# Reading a nanobody interface on an OmpA-like protein

The surface this nanobody covers is a patch of strands and adjoining loops, where small and hydrophobic side chains sit beside a few acidic ones. It belongs to an outer membrane protein with an OmpA-like transmembrane domain, from an unclassified Aquabacterium. Every structure and binding effect here is predicted, and none is measured.

Target: MFKKMMLAAVMATAASGAMAQLYMGAGLGYAKIADACNGSVGSCEDSSLGLKLYGGFHLNASVSAELGYLDFGQATNDAGPLHAELDASAVVINAAFRAPVGRDLTGVARIGLASVTMDEKYNFAPNSSKSTSQLYLGLGLEYALQKNLKATFSYDLTHGEDASGDSGNLHLFSAGLQYAF

Starting nanobody: QVQLVESGGGLVQAGDSLRLSCAASGRTYNLKFSGWFRQALGKEREFVAVIYWSDGTTYYTDSVKGRFTISRDNAKNTVYLQMNSLKPEDTAVYYCARYNMFTRDSDGGEGRFAYWGQGTQVTVSS

A model of the two together, with the target as the first chain:
């Protein structure tokens, strides 16, 4: 009885504090799978639309913990009837460090770990998929629009390894919004 | 650093068979695919057949399905094209290639999509 009441009180208090310290954000932008198209024999494209979704919890005025999803889009190559796609995405856990860099403008540095998934898709061979643990780095700017709303610009960097053992950097440049609860 | 040498071309009659070979030398372990392409006089190079080195999966252009067979010999680092029931329309220079659809090599982007042989002439008389 008492332990259940204490746990409920702790969870209610944490939930209330968590809401005051919670924020979420989303962005859209330009994604690039580096070195995917060097020396192409076909029509190869290594950039596409990318997506960033994340939630964060303020630990103090300068430091947050974040959980996010990054869609680095795809690279494509068409060589006659042969079609290939290389897709990249990541689930990220990171710390975010914030410092003022101007009026209404905050700089953000991010560091953490990503579970990066690389999918290879072919119309002429079996598909493959591989997930690896990788370092994640990010830089961003946050501009205050309203009390609970910021415009964001972000650069997110990680690394991906495909099932064939090839690897390279993943880049996402995005703009979006962040909402504090 | 990869060199490919085709052999086995020649002049044959319609309905005959030929076997092309493509021997590779050099560092090929990161190249997933071997294939054959052909270029008829006055036309662009076109895909013929591909084999995935990992599991032997094959794919053919429609005009050669059921007549051509691509195969590999891992020990000799060699790919073959068995061409049966040849037609005058099959007349072309045949090129082998060893390639990836994407280069993800981290050695400064010096990886290559493809290495090509110099070609072997196949002529099918009617």
């Amino acid at each position: 009885m008492f332990k259940k009441m204490m746990l409920a009180a702790v969870m209610a208090t944490a939930a209330s504090g968590a809401m005051a310290q919670l924020y979420m954000g989303a962005g859209l932008g330009y994604a690039k799978i580096a070195d995917a198209c060097n020396g192409s024999v076909g029509s190869c494209e290594d950039s596409s639309l990318g997506l960033k979704l994340y939630g964060g919890f303020h630990l103090n005025a300068s430091v947050s913990a974040e959980l996010g999803y990054l869609d680095f889009g795809q690279a494509t190559n068409d060589a006659g009837p042969l079609h290939a796609e290389l897709d990249a995405s990541a689930v990220v856990i990171n710390a975010a460090f914030r410092a003022p860099v101007g009026r209404d403008l905050t700089g953000v540095a991010r560091i953490g770990l990503a579970s990066v998934t690389m999918d290879e898709k072919y119309n002429f061979a079996p598909n493959s998929s591989k997930s690896t643990s990788q370092l994640y780095l990010g830089l961003g700017l946050e501009y205050a629009l309203q009390k609970n709303l910021k415009a964001t610009f972000s650069y997110d960097l990680t690394h991906g390894e495909d099932a064939s053992g090839d690897s390279g950097n993943l880049h996402l440049f995005s703009a979006g919004l962040q909402y504090a609860f | 650093q990869v060199q490919l040498v085709e052999s086995g071309g020649g002049l044959v009659q319609a309905g005959d068979s030929l076997r092309l070979s493509c021997a590779a030398s050099g560092r090929t372990y990161n190249l997933k695919f071997s294939g054959w392409f052909r270029q008829a006089l006055g036309k662009e190079r076109e895909f013929v057949a591909v084999i995935y080195w990992s599991d032997g999966t094959t794919y053919y252009t429609d005009s050669v399905k059921g007549r051509f067979t691509i195969s590999r010999d891992n020990a000799k680092n060699t790919v073959y094209l068995q061409m049966n029931s040849l037609k005058p329309e099959d007349t072309a220079v045949y090129y082998c290639a060893r390639y990836n659809m994407f280069t993800r090599d981290s050695d400064g982007g010096e990886g290559r999509f493809a290495y090509w042989g110099q070609g072997t002439q196949v002529t099918v008389s009617s």

Numbering runs sequentially along each chain, without an antibody scheme. Each design is compared with the working design, the best one so far.

## 1. Tyr59 and Ser106

Changing tyrosine 59 to alanine and serine 106 to tyrosine seems inconsequential for predicted binding. In CDR2, Tyr59 rests on the target's Leu82 and Phe124, while alanine only grazes Phe124. In CDR3, Tyr106 stays as peripheral as the serine. The two effects cannot be separated, and neither change is kept.

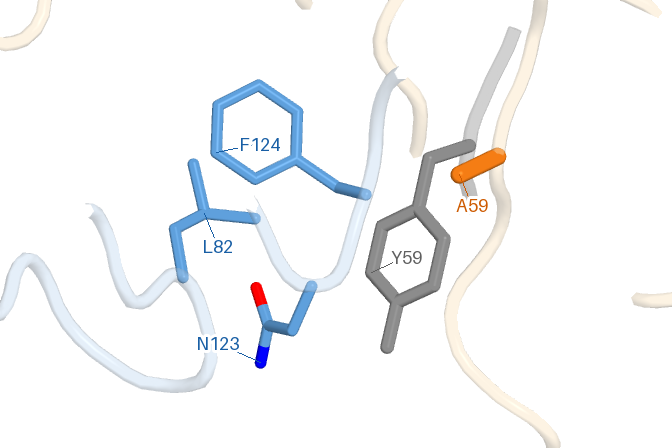
Tyrosine 59 to alanine near target Leu82 and Phe124, with the old side chain gray, the new one orange and target residues blue. Throughout, dashed lines are the polar contacts of just the one model drawn; the text counts only contacts that most of the models share.

## 2. Phe113

Here we examine phenylalanine 113 to tryptophan, which diminishes predicted binding. This CDR3 phenylalanine lies along the target loop from Cys37 to Ser40. The larger ring may fit poorly, but the modelled pose is too uncertain to say. Phenylalanine stays.

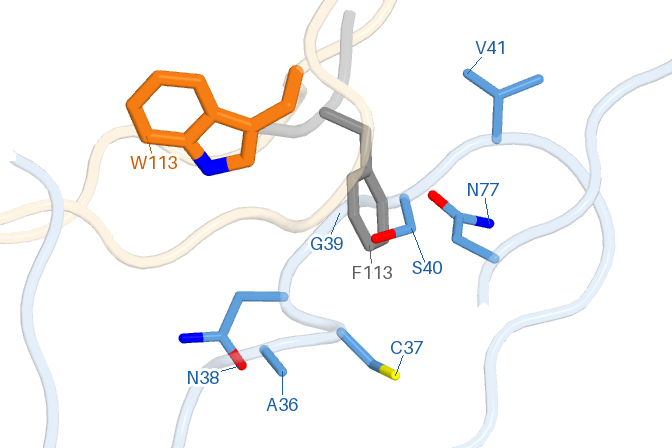
Phenylalanine 113 to tryptophan, with target Ala36 through Val41.

## 3. Asp105

The aspartate 105 to serine variant is predicted to be a far better binder. Both versions of this CDR3 residue only brush the target's Asp35 and Ser167. Removing a negative charge near Asp35 might help, but the contacts do not explain so large a gain. This becomes the working design.

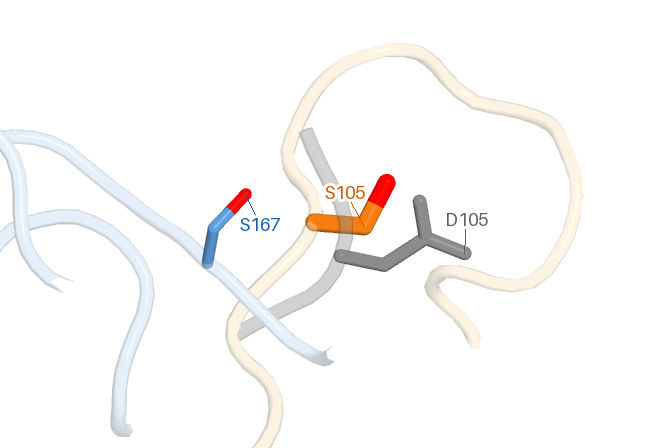
Aspartate 105 to serine beside target Ser167.

## 4. Phe113 and Ala114

With phenylalanine 113 to tyrosine and alanine 114 to proline, the modelled interaction gains strength. Tyr113 gives up the phenylalanine's steady contact with the target, while Pro114 settles against target Gly39, Ser40 and Val41, where alanine made little contact. Binder Arg104 also gains a backbone hydrogen bond to target Asp35 and a salt bridge to Asp162. Proline may stiffen CDR3 usefully, though neither change can take the credit alone. Both carry forward.

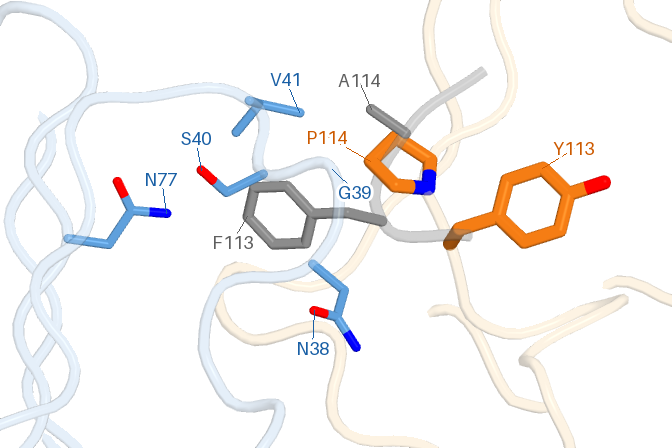
Phenylalanine 113 to tyrosine and alanine 114 to proline, with target Asn38 through Val41.

## 5. Tyr52

Once tyrosine 52 is changed to methionine, the predicted interaction is roughly preserved. The CDR2 ring leans on target Pro126, whereas methionine just skims Ala125 and Pro126, suggesting that this contact contributes little. Tyrosine stays.

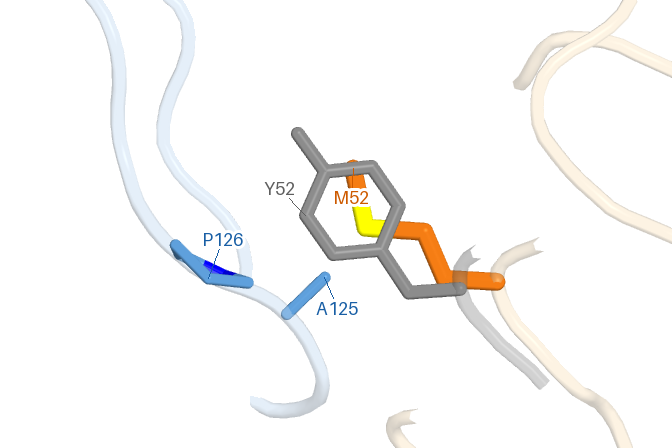
Tyrosine 52 to methionine near target Ala125 and Pro126.

## 6. Tyr99

Should the binder carry tyrosine 99 to arginine, its predicted affinity falls sharply. Both side chains touch target Val41, but a charged one is a less natural partner for valine. Elsewhere in CDR3, Arg104 loses its backbone bond to target Asp35, and Arg112 its salt bridge to target Asp166. Tyrosine may help hold the loop in shape, and it stays.

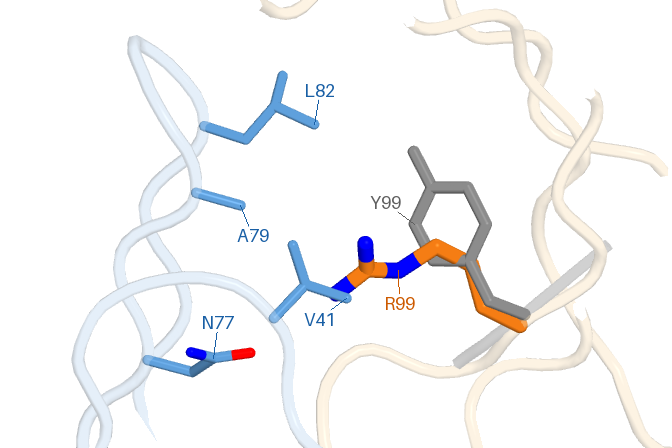
Tyrosine 99 to arginine, with target Val41, Asn77, Ala79 and Leu82.

## 7. Thr57

Changing threonine 57 to asparagine appears to make little difference to predicted binding. This CDR2 threonine only grazes target Phe124 and Pro126, and asparagine grazes Pro126 alone, so little seems at stake. The change is not kept.

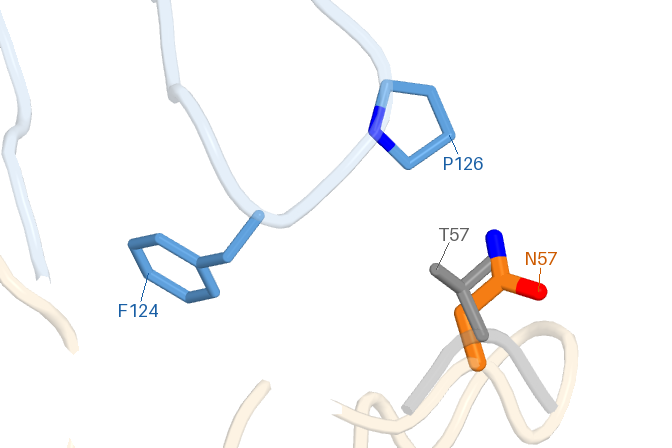
Threonine 57 to asparagine near target Phe124 and Pro126.

## 8. Phe102

Next comes phenylalanine 102 to tyrosine, which reduces predicted binding. The CDR3 phenylalanine nestles among target Ala36, Cys44, Ala75 to Asn77 and Ala84 to Leu86. Tyrosine adds hydrogen bonds to the target backbone but loses Cys44, and binder Thr103 and Arg104 lose backbone bonds to target Ala36 and Asp35. Accommodating the hydroxyl may pull the loop out of position. Phenylalanine stays.

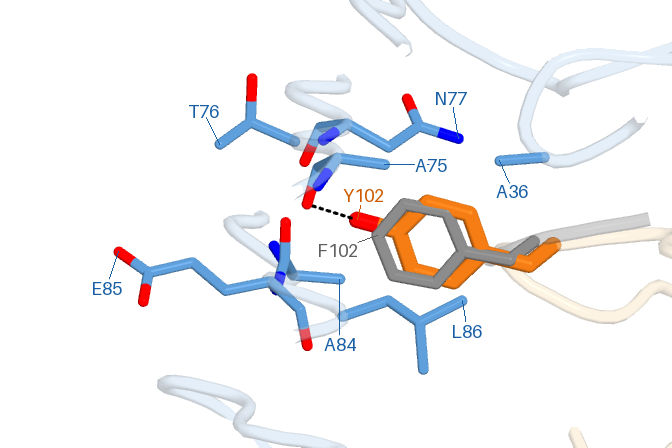
Phenylalanine 102 to tyrosine among target Ala36, Ala75, Asn77, Ala84 and Leu86.

## 9. Phe102

The phenylalanine 102 to isoleucine variant is predicted to be a far worse binder. Isoleucine misses target Cys44 and Glu85, and binder Met101 loses its hydrogen bond to target Asn77 and its contact with Tyr122. Hydrophobicity alone seems insufficient, and the pocket probably needs the ring's shape. The change is dropped.

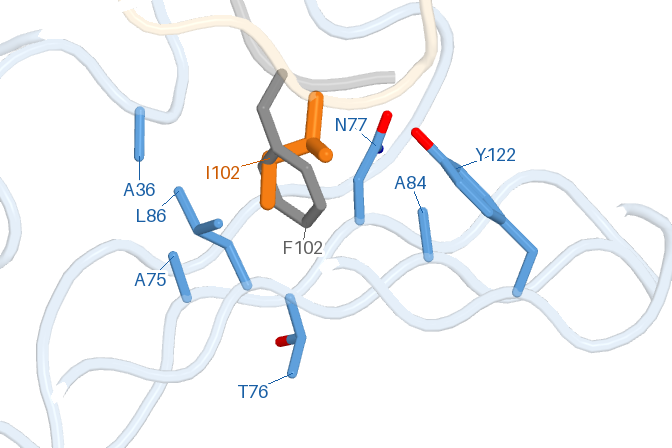
Phenylalanine 102 to isoleucine among target Ala36, Ala75, Asn77, Leu86 and Tyr122.

## 10. Ser105

With serine 105 changed back to aspartate, the modelled interaction keeps about the same strength. Aspartate makes a backbone hydrogen bond to target Ser167, which serine only brushes, while binder Trp116 loses target Val41. The large gain in design 3 may therefore depend on context, and simple charge repulsion cannot explain both results. Serine stays.

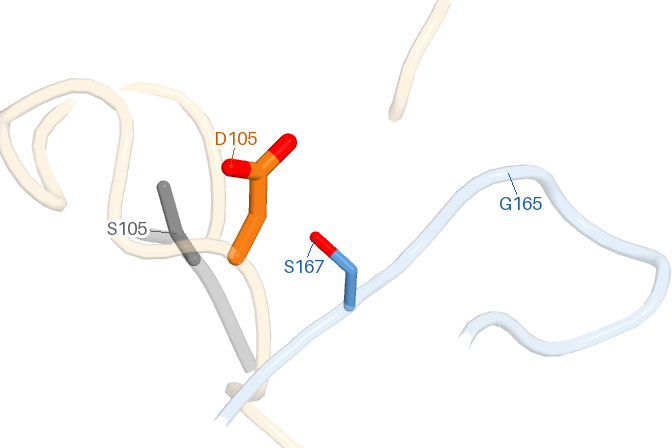
Serine 105 to aspartate near target Gly165 and Ser167.

## 11. Phe33 and Tyr59

Once phenylalanine 33 becomes threonine and tyrosine 59 becomes histidine, the predicted interaction is badly undermined. In CDR1, Phe33 spans target Tyr122, Phe124 and Ala125, while threonine scarcely reaches Phe124. His59 keeps target Phe124 but trades Pro81 and Leu82 for Ala125 and Pro126. Binder Lys32 also loses its salt bridge to target Glu120. Either change could be responsible, and neither is kept.

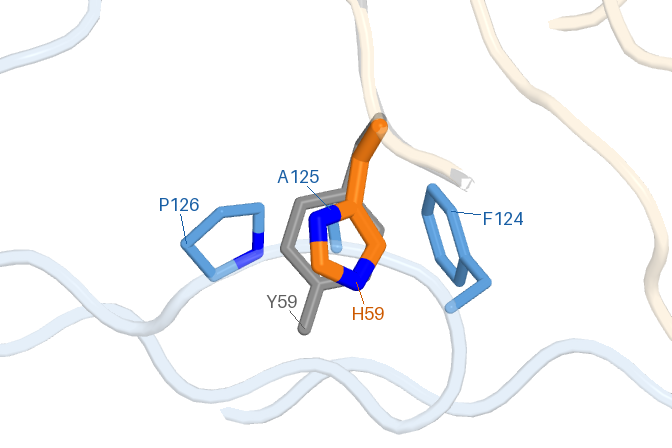
Tyrosine 59 to histidine by target Phe124, Ala125 and Pro126, with the old binder overlaid on the new pose.

## 12. Phe33

Should the binder carry phenylalanine 33 to isoleucine, its expected affinity drops steeply. Isoleucine keeps target Phe124 but loses Tyr122 and Ala125, and binder Lys32 again parts from target Glu120. A flat ring apparently covers this aromatic patch better than a short, branched chain. Phenylalanine stays.

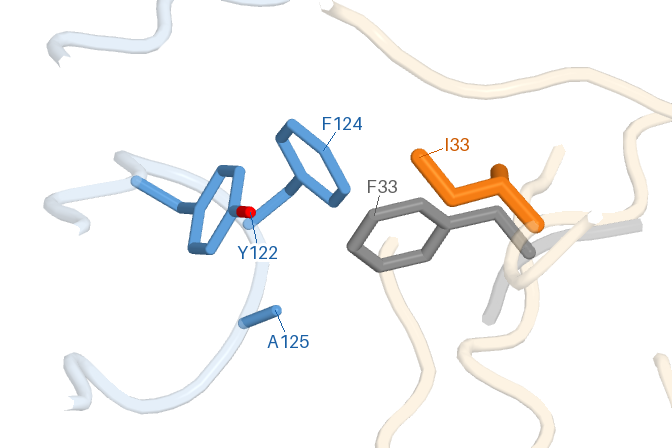
Phenylalanine 33 to isoleucine, with target Tyr122, Phe124 and Ala125.

## 13. Phe33 and Ser105

Changing phenylalanine 33 to tyrosine and serine 105 to alanine looks strongly unfavorable to predicted binding. Ala105 remains at the fringe, near target Asp35. Tyr33 holds only target Phe124, and binder Lys32 loses its salt bridge once more. The resemblance to design 12 points toward position 33, where even an added hydroxyl may not fit, though that change is not isolated. Both are dropped.

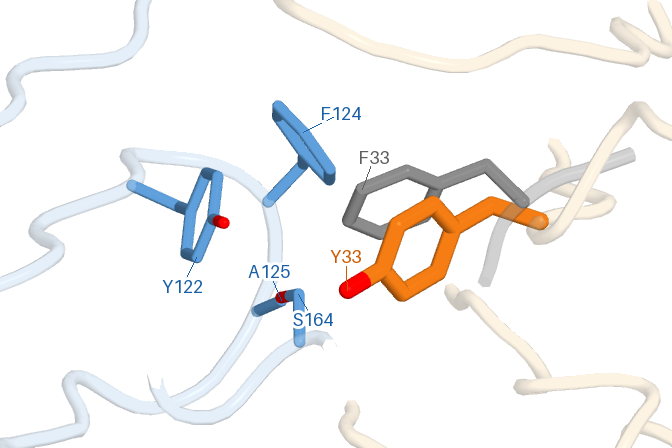
Phenylalanine 33 to tyrosine, with target Tyr122, Phe124, Ala125 and Ser164.

## 14. Tyr59 and Phe102

Here tyrosine 59 to histidine is paired with phenylalanine 102 to glutamine, and predicted binding is greatly diminished. Tyr59 had covered target Pro81, Leu82 and Phe124, and Phe102 had filled its pocket. More polar replacements plausibly suit these sites poorly, but no reliable pose emerges to show their contacts or divide the blame. Neither is kept.

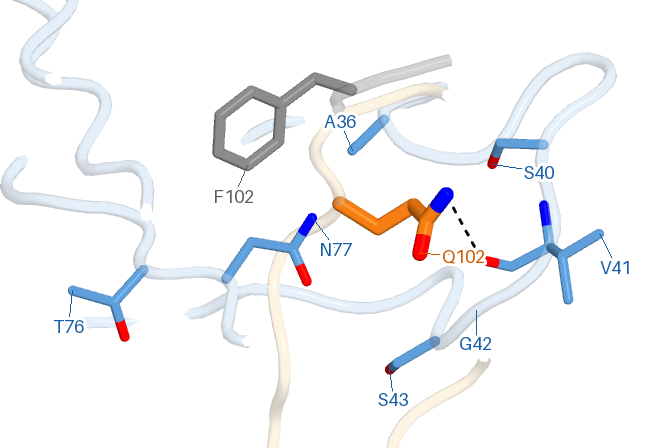
Phenylalanine 102 to glutamine, with target Ala36, Ser40, Val41, Thr76 and Asn77.

## 15. Tyr52

The tyrosine 52 to phenylalanine variant is predicted to bind about as well as the working design. The ring still meets target Pro126 and adds Ala125, so the hydroxyl seems dispensable. Tyrosine stays.

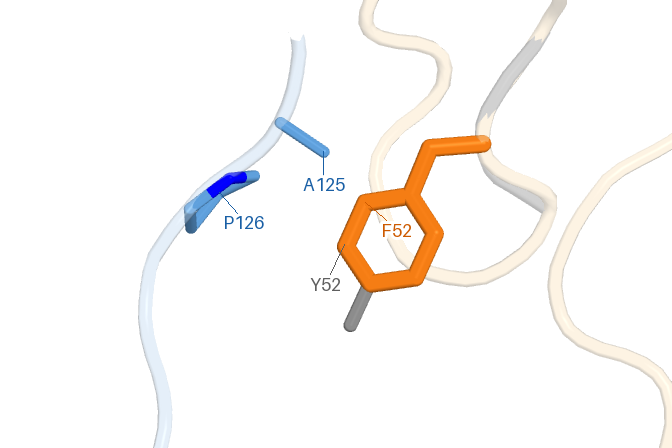
Tyrosine 52 to phenylalanine beside target Ala125 and Pro126.

## 16. Arg104

With arginine 104 changed to leucine, the modelled interaction gains strength. Leucine keeps the backbone bond to target Asp35 and still lies against Ala36 and Leu86, which suit a nonpolar side chain. Arginine's hydrogen bonds to target Gly160 and Gly168 disappear, as does its salt bridge to Asp162. Binder Lys32 now pairs with that aspartate, perhaps offsetting the loss. The change is kept.

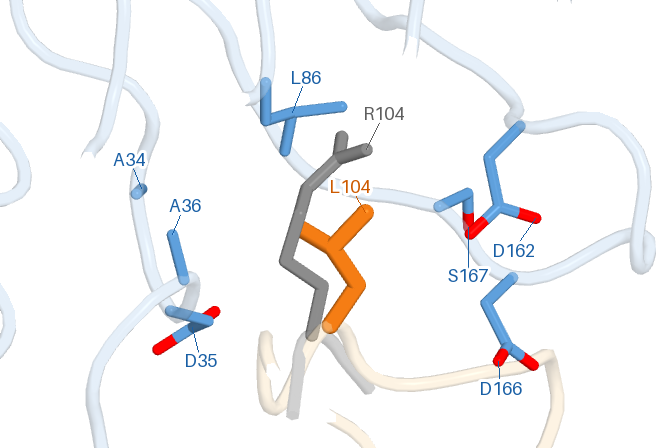
Arginine 104 to leucine among target Asp35, Ala36, Leu86, Asp162 and Asp166.

## What this target wants

Design 16 is the best overall, with a confidently modelled interface and far better predicted binding than the start. It carries Leu104, Ser105, Tyr113 and Pro114.

Final nanobody: QVQLVESGGGLVQAGDSLRLSCAASGRTYNLKFSGWFRQALGKEREFVAVIYWSDGTTYYTDSVKGRFTISRDNAKNTVYLQMNSLKPEDTAVYYCARYNMFTLSSDGGEGRYPYWGQGTQVTVSS

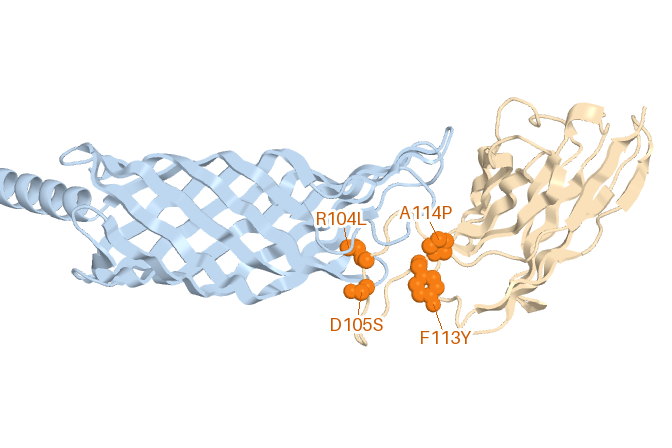
The final complex, with the target pale blue, the binder pale orange and side chains that differ from the start as orange spheres.

The predictions favor two phenylalanine anchors on the binder: Phe33 against target Tyr122 and Phe124, and Phe102 in the pocket lined by target Ala75, Ala84 and Leu86. They also favor tyrosine over arginine at binder position 99, leucine over arginine at 104, and Tyr113 together with Pro114 by the target's Gly39 to Val41 loop.

Around these, the preferred model pairs binder Lys32 with target Glu120 and Asp162, and binder Arg112 with target Asp166, while binder residues 101 and 103 to 105 supply hydrogen bonds. Binder positions 52 and 57 tolerate the changes tried, and serine's advantage at 105 appears to depend on context.

The predictions argue against tryptophan at 113 and against replacing either anchor, even with tyrosine. Extra hydrogen bonds seem a poor trade when they disturb the backbone pairing between CDR3 and the target.